Mutating a nanobody against a Verrucomicrobiota glycoside hydrolase

The surface this nanobody covers is a patch of loops and strands on a glycoside hydrolase from a Verrucomicrobiota bacterium. Tryptophan, phenylalanine and proline rings sit there among acidic side chains.

Target sequence: MKKNITRETNQQSAAGDQLLTSPVRFEFESATAKAVGVAGTFNEWDPSVAGMHPDGEGRWVRELILPPGTYEYRFVVDGEWADDPRAIESTENPFGGRNAVLKVAAPTCDR

Starting nanobody: QVQLVESGGGLVQTGGSLRLSCAASGRYFRILNFGWFRQAPGKEREFVSSISALDGSTFYANSVKGRFTISRDNAKNTVYLQMNSLKAEDTAVYYCAADPRLNIPIRSEEDADYWGQGTQVTVSS

Folding the sequences together gives this model.
């Protein structure tokens, strides 16, 4: 069970015999950030539980297991909210930025 | 739209207590730092207290330390200011304030972008 926003690796391609959605993988690139988090509808927009881990060379990652559904999120970078620059789909928020929209598909078993 | 609505103000005797509430509209309550400010007649609006969204840290003006307590209830989308041992000098309009810049604690008016309309607190002998 995995997932993501700007998932670039595997994603939830529905190849194979998965019965559950893979975890969602969130990624944020910054060579200068000292702390990055991801908050959104899946954690009630709570920045205090949102921490991501550096994956080396300026990349921050976090994987969450999310049920099928539609979610909105943003990153928190050194205590400042930031849009996901790789979001394909987004919606305006009341703070002058955009929430990324993430759709997690139901699992498939037709393979 | 972020909307802040204060309540709980009123008339109270010296030494008494009041609890102010600030209800925040919308689903973004948790992303905001919150603060309380007050303005007495003829004076500049001054900082009273604030609470951080990132770690729950609280800050107090020296004049209220030990008497006032700020808190937040995420289930009710509400911030409180418990005011104990009230003095005549606490008489003012109290304003709730909020800001999404998580790394800048609210300590002055420039630290907050969103404001309520205020609630009057009057402390009489």
């Amino acid at each position: 069970m995995k997932k993501n926003i700007t998932r670039e690796t595997n994603q939830q391609s529905a190849a194979g015999d998965q019965l559950l959605t893979s975890p969602v993988r969130f990624e944020f690139e910054s060579a200068t950030a000292k702390a990055v988090g991801v908050a959104g509808t899946f954690n009630e927009w709570d920045p205090s539980v949102a921490g991501m881990h550096p994956d080396g060379e300026g990349r921050w990652v976090r994987e969450l297991i999310l049920p099928p559904g539609t979610y909105e999120y943003r990153f928190v970078v050194d205590g400042e909210w930031a849009d996901d620059p790789r979001a394909i789909e987004s919606t305006e928020n009341p703070f002058g930025g955009r929430n990324a929209v993430l759709k997690v598909a139901a699992p498939t078993c037709d393979r | 739209q972020v909307q802040l609505v204060e309540s709980g103000g009123g008339l109270v005797q010296t030494g008494g207590s009041l609890r102010l509430s600030c209800a925040a509209s919308g689903r973004y309550f948790r992303i905001l730092n919150f603060g309380w400010f007050r303005q007495a007649p003829g004076k500049e609006r001054e900082f009273v207290s604030s609470i951080s969204a990132l770690d729950g840290s609280t800050f107090y003006a020296n004049s209220v330390k030990g008497r006032f307590t700020i808190s937040r209830d995420n289930a009710k989308n509400t911030v409180y200011l418990q005011m104990n041992s009230l003095k005549a000098e606490d008489t003012a309009v109290y304003y709730c304030a909020a800001d999404p810049r998580l790394n800048i604690p609210i300590r002055s008016e420039e630290d907050a972008d969103y404001w309520g309309q205020g609630t009057q607190v009057t402390v009489s002998s």

Numbering is sequential along each chain and follows no antibody scheme. The nanobody's first binding loop, CDR1, lies against target W45, W81 and F95. CDR2 touches target P47, and CDR3 meets target G79, W81 and F95.

Structures and binding changes here are computed, not measured, with each outcome reflecting how a model rates the interface. Every mutant is built from and compared with the parent, the best design so far.

1. What does L102R do in CDR3? Prediction: the effect is strongly negative, and the parent stays. The binder's leucine rests against target P47, G79 and W81, and its backbone hydrogen-bonds to that of G79. The mutant cannot be placed reliably on the target. A charged arginine is probably a poor match for such a nonpolar spot.

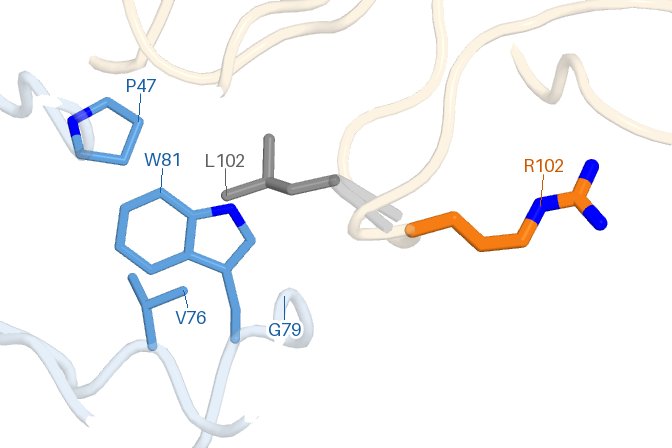
L102R laid onto the parent's pose near target P47, G79 and W81, with the old side chain gray, the new one orange and target residues blue. The close-ups each come from a single predicted structure, whose polar contacts are dashed; the text goes by what most predictions agree on, which may be fewer bonds.

2. How do L102P and N103T fare together? Prediction: strongly negative, so neither is kept. In the parent, both CDR3 residues make backbone hydrogen bonds with target G79, while the mutant has no dependable binding geometry. Proline lacks a backbone NH and restricts the loop's shape, which could disrupt that pairing, though threonine may contribute too.

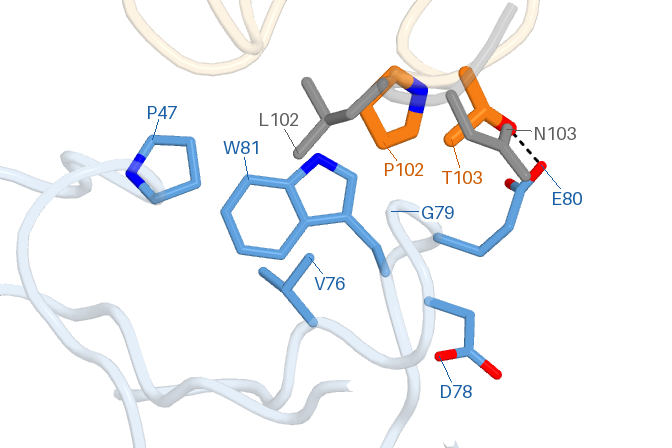
L102P and N103T beside target P47, D78, G79 and W81.

3. What about L54F in CDR2 with N103K in CDR3? Prediction: the pair has a negative effect and is dropped. Binder position 54 shifts its contact from target P47 to G79. The new lysine still touches G79, but both it and binder L102 lose their backbone bonds there. Binder Y28 also leaves target W45, suggesting a disturbance that extends into CDR1.

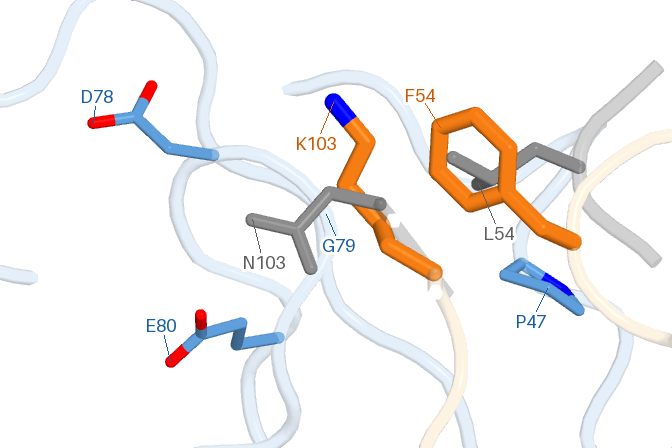
N103K and L54F with target P47, D78, G79 and E80.

4. What happens with L32F in CDR1? Prediction: the effect is strongly positive, and this mutant becomes the parent. Leucine and phenylalanine both lie against target F95, but ring-to-ring packing may fit better. Nearby, binder I31 gains a backbone hydrogen bond to target W81, while binder P100 loses its packing with F95.

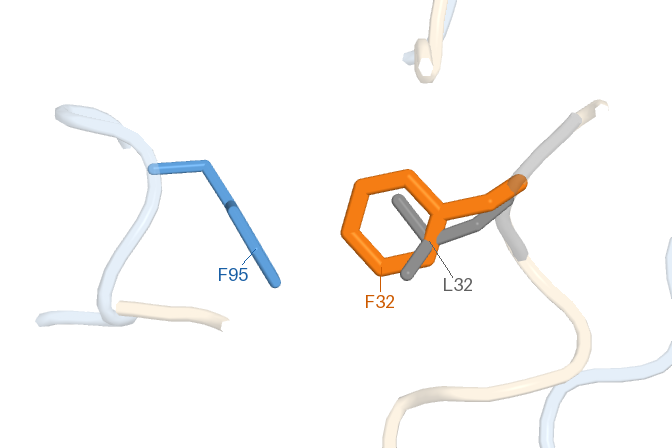
L32F next to target F95.

5. How does the design respond to Y28V, R30V and P100V? Prediction: a large negative effect leaves the parent in place. Binder Y28 normally nestles against target W45, P94 and F95 and hydrogen-bonds to N99. Binder R30 forms salt bridges with target E44 and D46, while P100 makes only light contact. Valine supplies neither ring nor charge, but the mutant's placement is too uncertain to show which loss matters.

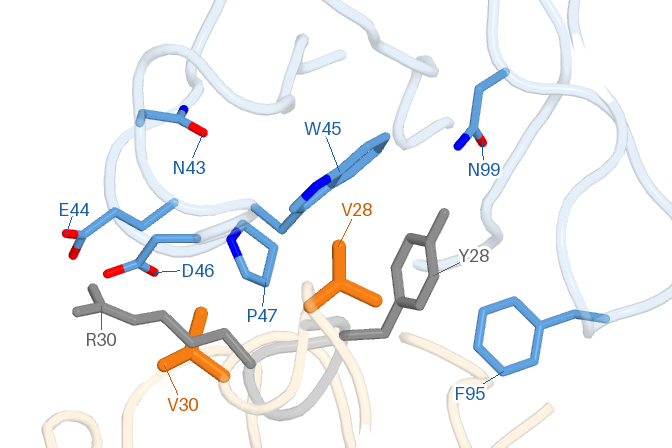
R30V and Y28V overlaid on the parent's pose, with target E44, W45, D46, F95 and N99.

6. What does N103K do alone? Prediction: its effect is negative, and asparagine stays. In this parent, binder N103 hydrogen-bonds to the backbones of target D78 and G79. Lysine keeps the G79 bond and adds a salt bridge to target E80, but gives up the D78 bond. A short amide seems to suit this loop better than a long, flexible cation, even with an acid nearby.

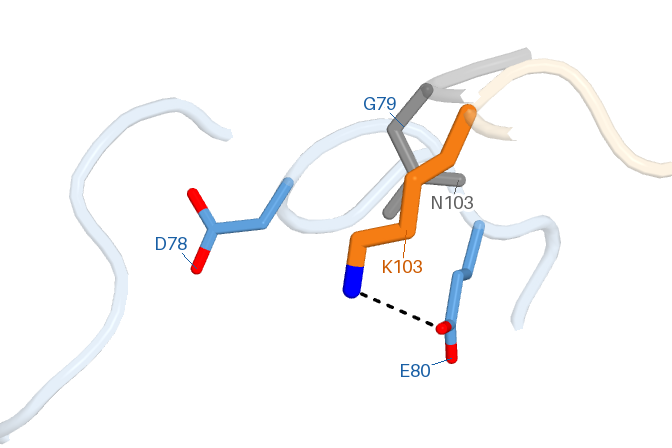
N103K alongside target D78, G79 and E80.

7. And N33S in CDR1 combined with N103P? Prediction: strongly negative, with neither carried forward. Binder N33 has no consistent target contact, whereas N103 bonds to target D78 and G79. No trustworthy complex emerges for the mutant. Proline's lack of both a side-chain amide and a backbone NH is a plausible cause, although serine could also alter CDR1.

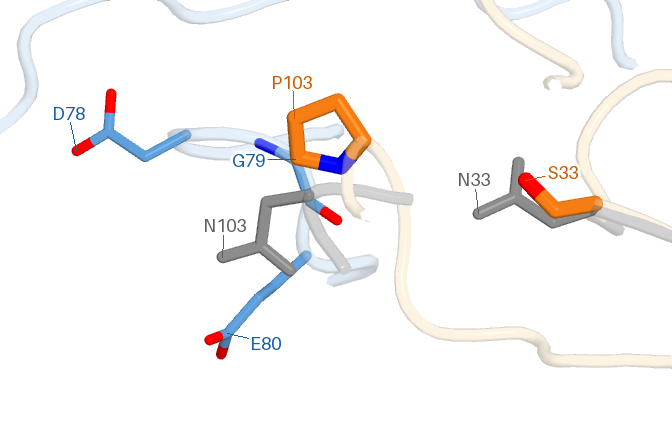
N103P and N33S placed on the parent's pose, with target D78, G79 and E80.

8. What comes of A53L in CDR2? Prediction: the mutation has a large negative effect, so alanine remains. The alanine only grazes target P47 and S48. Leucine presses against P47, and binder L102 loses its own contact with that proline. The added bulk may be crowding CDR3 out of its place.

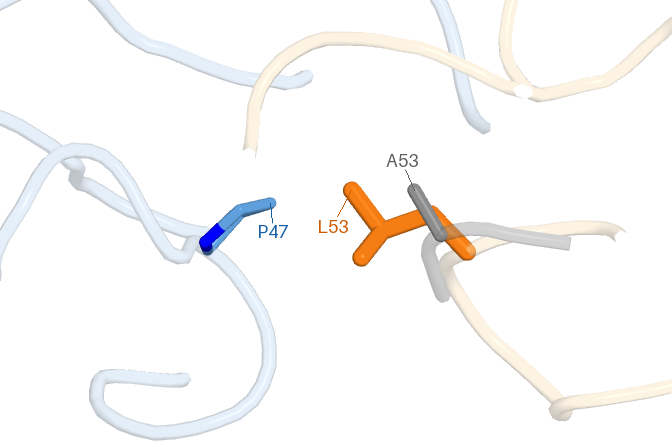
A53L beside target P47.

9. How does R27H play out in CDR1? Prediction: the effect is about neutral, and the parent is retained. Arginine forms a salt bridge with target E72, whereas histidine merely brushes target E44 and W45. The bridge apparently adds little, as is common for charge pairs exposed to water.

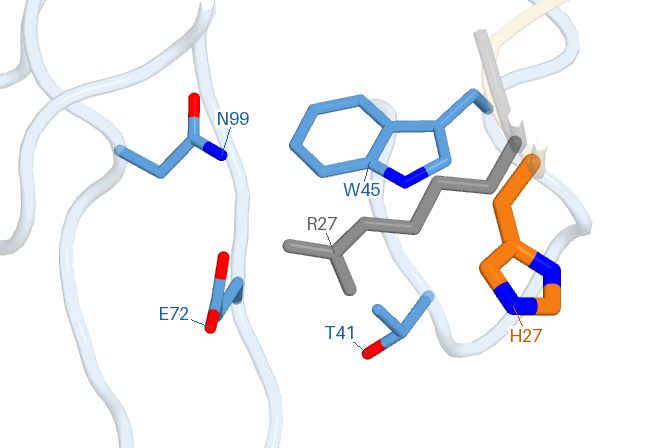
R27H among target T41, W45, E72 and N99.

10. What is the effect of I31V, F32M and Y114F? Prediction: positive, and all three enter the parent. Valine preserves isoleucine's contacts with target W45, W81 and F95, and methionine stays against F95. In CDR3, F114 packs against target F95, which tyrosine only skimmed. Binder P100 regains F95 and framework V2 reaches target P94. A snugger fit around this target loop may explain the gain, though no single mutation can be credited.

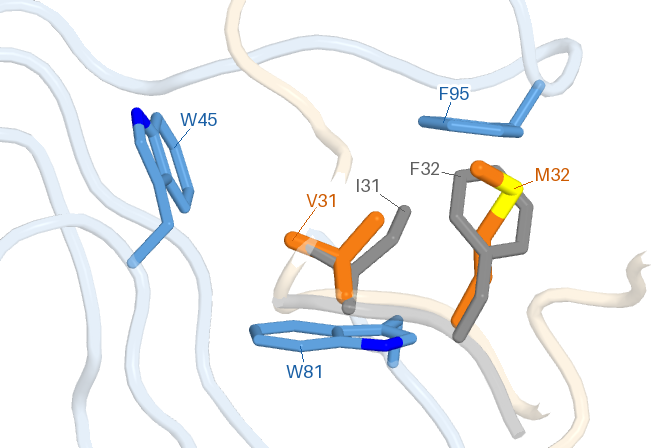
I31V and F32M with target W45, W81 and F95.

11. What changes with R30K? Prediction: the outcome is essentially neutral, so arginine stays. Lysine still lies against target E44 and D46, but forms a salt bridge only with E44, where arginine pairs with both. The bridge to D46 therefore looks dispensable.

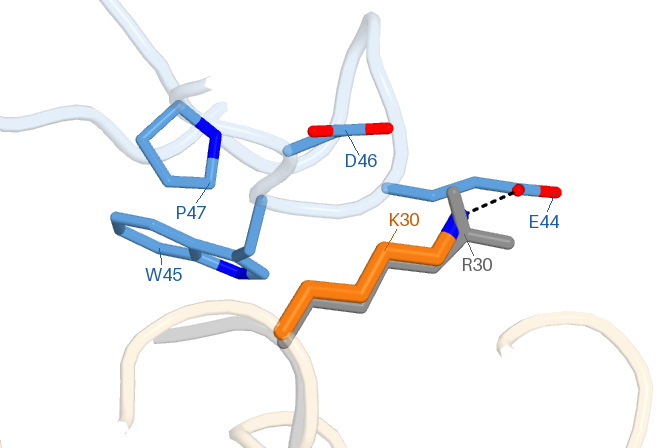
R30K near target E44, W45, D46 and P47.

12. Where do Y28V and L102Q lead? Prediction: their effect is strongly negative, and both are discarded. Valine removes the ring that meets target W45, P94 and F95, while glutamine puts a polar group where leucine meets target P47 and W81. The mutant's contacts cannot be read with confidence, but weakened nonpolar packing in both loops is a reasonable guess.

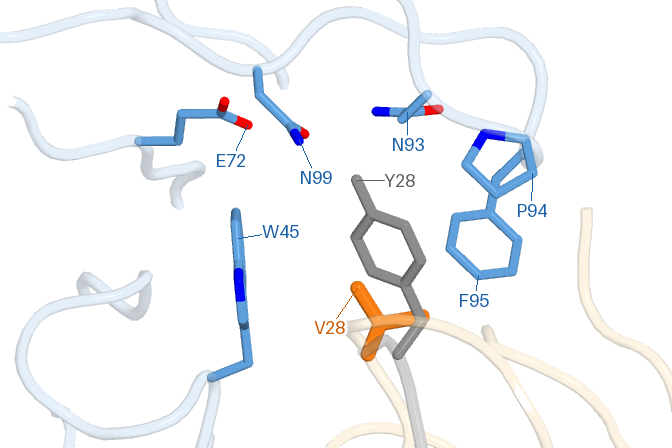
Y28V superimposed on the parent's pose, with target W45, P94, F95 and N99.

13. What if Y28F is paired with P100G? Prediction: a strongly negative effect, so the parent stands. Phenylalanine holds on to target P94 and F95 but loses W45 and, lacking a hydroxyl, the hydrogen bond to N99. Glycine hardly reaches target F95, which proline packed against, and may loosen CDR3. Binder V31 also loses its backbone bond to target W81. Either mutation could be responsible.

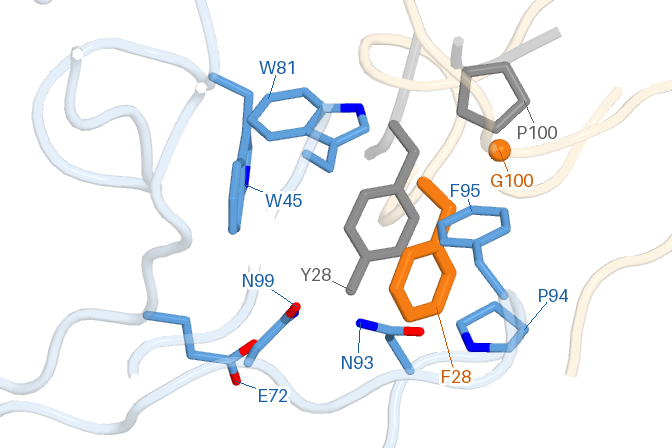
Y28F and P100G amid target W45, W81, P94, F95 and N99.

14. How does P100Y fare by itself? Prediction: the effect is large and negative, and proline is kept. Binder P100 sits against target F95, but the tyrosine mutant finds no convincing position on the target. The larger ring may not fit, or CDR3 may depend on proline's rigidity.

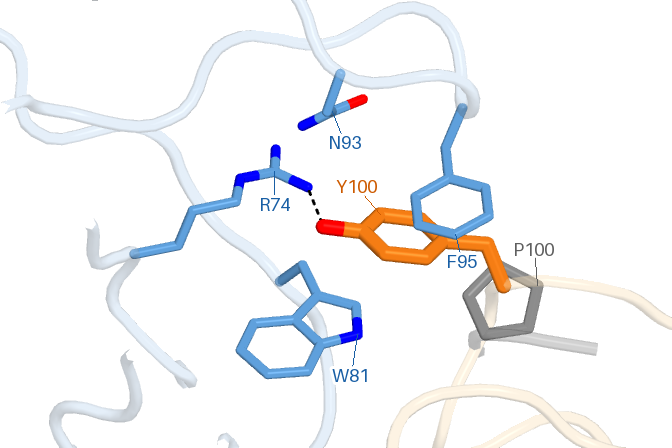
P100Y with target R74, W81, N93 and F95.

15. What do R30N and V31Y do in CDR1? Prediction: they have a positive effect and give a new parent. Asparagine trades the salt bridges for a hydrogen bond to the backbone of target E44, still touching D46. Tyrosine keeps valine's contacts with target W45, W81 and F95 and adds a hydrogen bond to R74. A ring with a polar tip plausibly suits this site, though the two contributions are not separated.

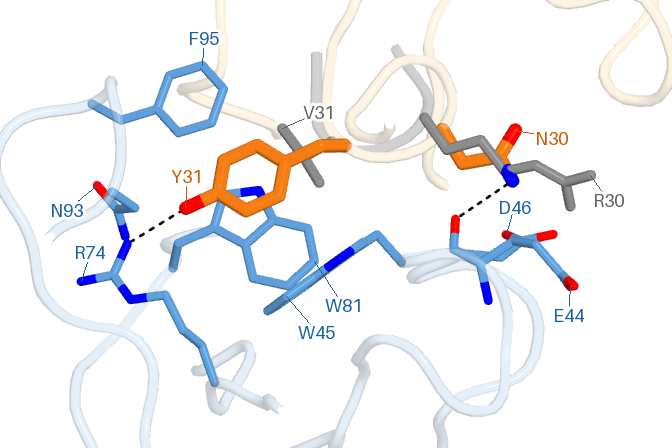
V31Y and R30N beside target E44, W45, D46, R74, W81 and F95.

16. What follows from N30R and Y31I, which restore the starting residues there? Prediction: strongly negative, so N30 and Y31 stay. The salt bridges to target E44 and D46 return, but the hydrogen bonds to R74 and the E44 backbone go. Binder Y28 also loses target W45 and N99, hinting that these neighbours help position its ring.

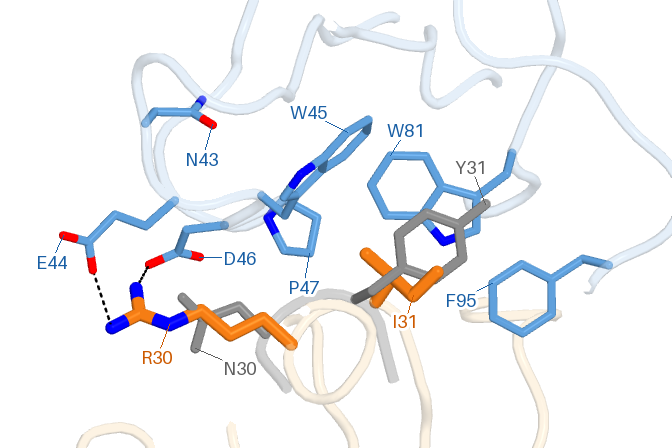
Y31I and N30R near target E44, W45, D46, W81 and F95.

17. How about Y31G with R101I in CDR3? Prediction: the combination is strongly negative and is set aside. Glycine makes backbone hydrogen bonds with target W45 and W81, but tyrosine's packing and its bond to target R74 vanish. Binder position 101 scarcely contacts target G79 before or after, and binder N103 loses a hydrogen bond to target E80. The missing ring is a likely factor, though R101I may also matter.

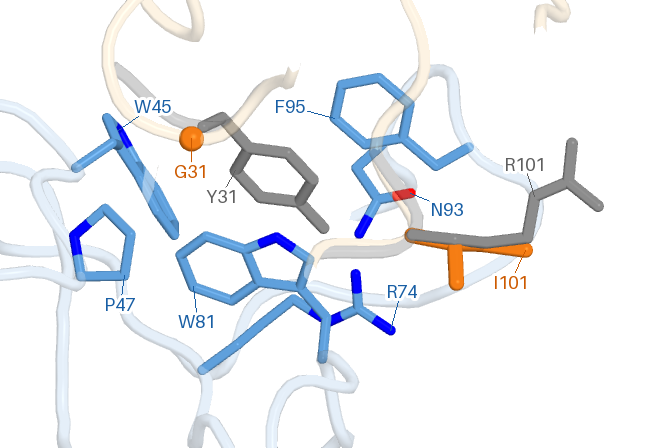
Y31G and R101I with target W45, R74, W81 and F95.

18. What results from Y28Q, N30W and Y31V? Prediction: the effect is strongly negative, and the parent is unchanged. Both binder tyrosines that lie against target W45 and F95 are replaced, and a bulky tryptophan takes asparagine's place by target E44. With no credible complex for the mutant, lost packing and crowding remain only possible explanations.

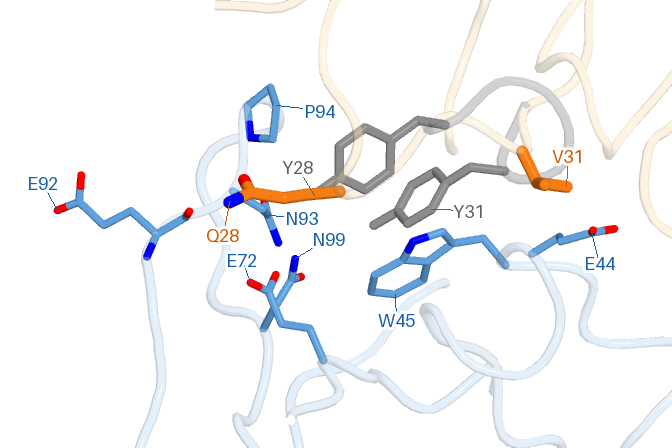
Y31V and Y28Q mapped onto the parent's pose, with target E44, W45, P94 and N99.

The best design overall is mutant 15, whose predicted binding is far better than the start's and whose interface is modelled with confidence. It carries R30N, I31Y, L32M and Y114F relative to the starting nanobody.

Final sequence: QVQLVESGGGLVQTGGSLRLSCAASGRYFNYMNFGWFRQAPGKEREFVSSISALDGSTFYANSVKGRFTISRDNAKNTVYLQMNSLKAEDTAVYYCAADPRLNIPIRSEEDADFWGQGTQVTVSS

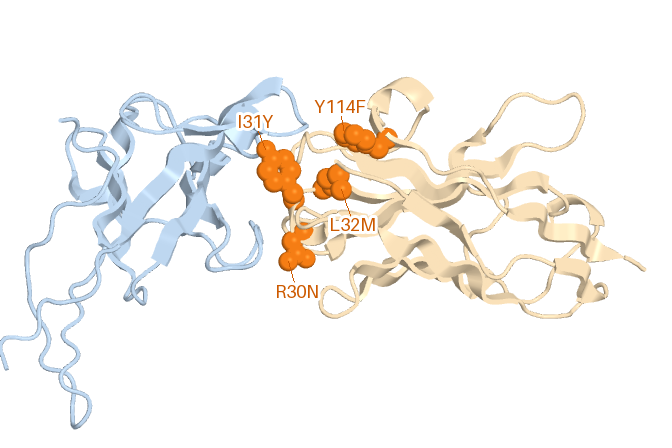
The whole final complex, with the target pale blue, the binder pale orange and side chains that differ from the start as orange spheres.

What does this target want from a binder? The predictions favor close packing on target W45, W81 and F95, led by tyrosines at binder positions 28 and 31 that also hydrogen-bond to target N99 and R74, respectively. Around target F95 they favor nonpolar side chains: phenylalanine or methionine at binder position 32, the latter tested with F114, and proline at 100.

Along target D78 to W81, the predictions favor leucine at binder position 102 and asparagine at 103, both bonded to the backbone of target G79. Salt bridges seem to matter less: binder position 27 tolerates losing one, and neutral asparagine serves at 30 alongside Y31. The changes to avoid, by these predictions, are positive charge at binder 102 or 103, bulk at 53 or 100, and combinations that put proline at 102 or 103 or remove either of those CDR1 tyrosines.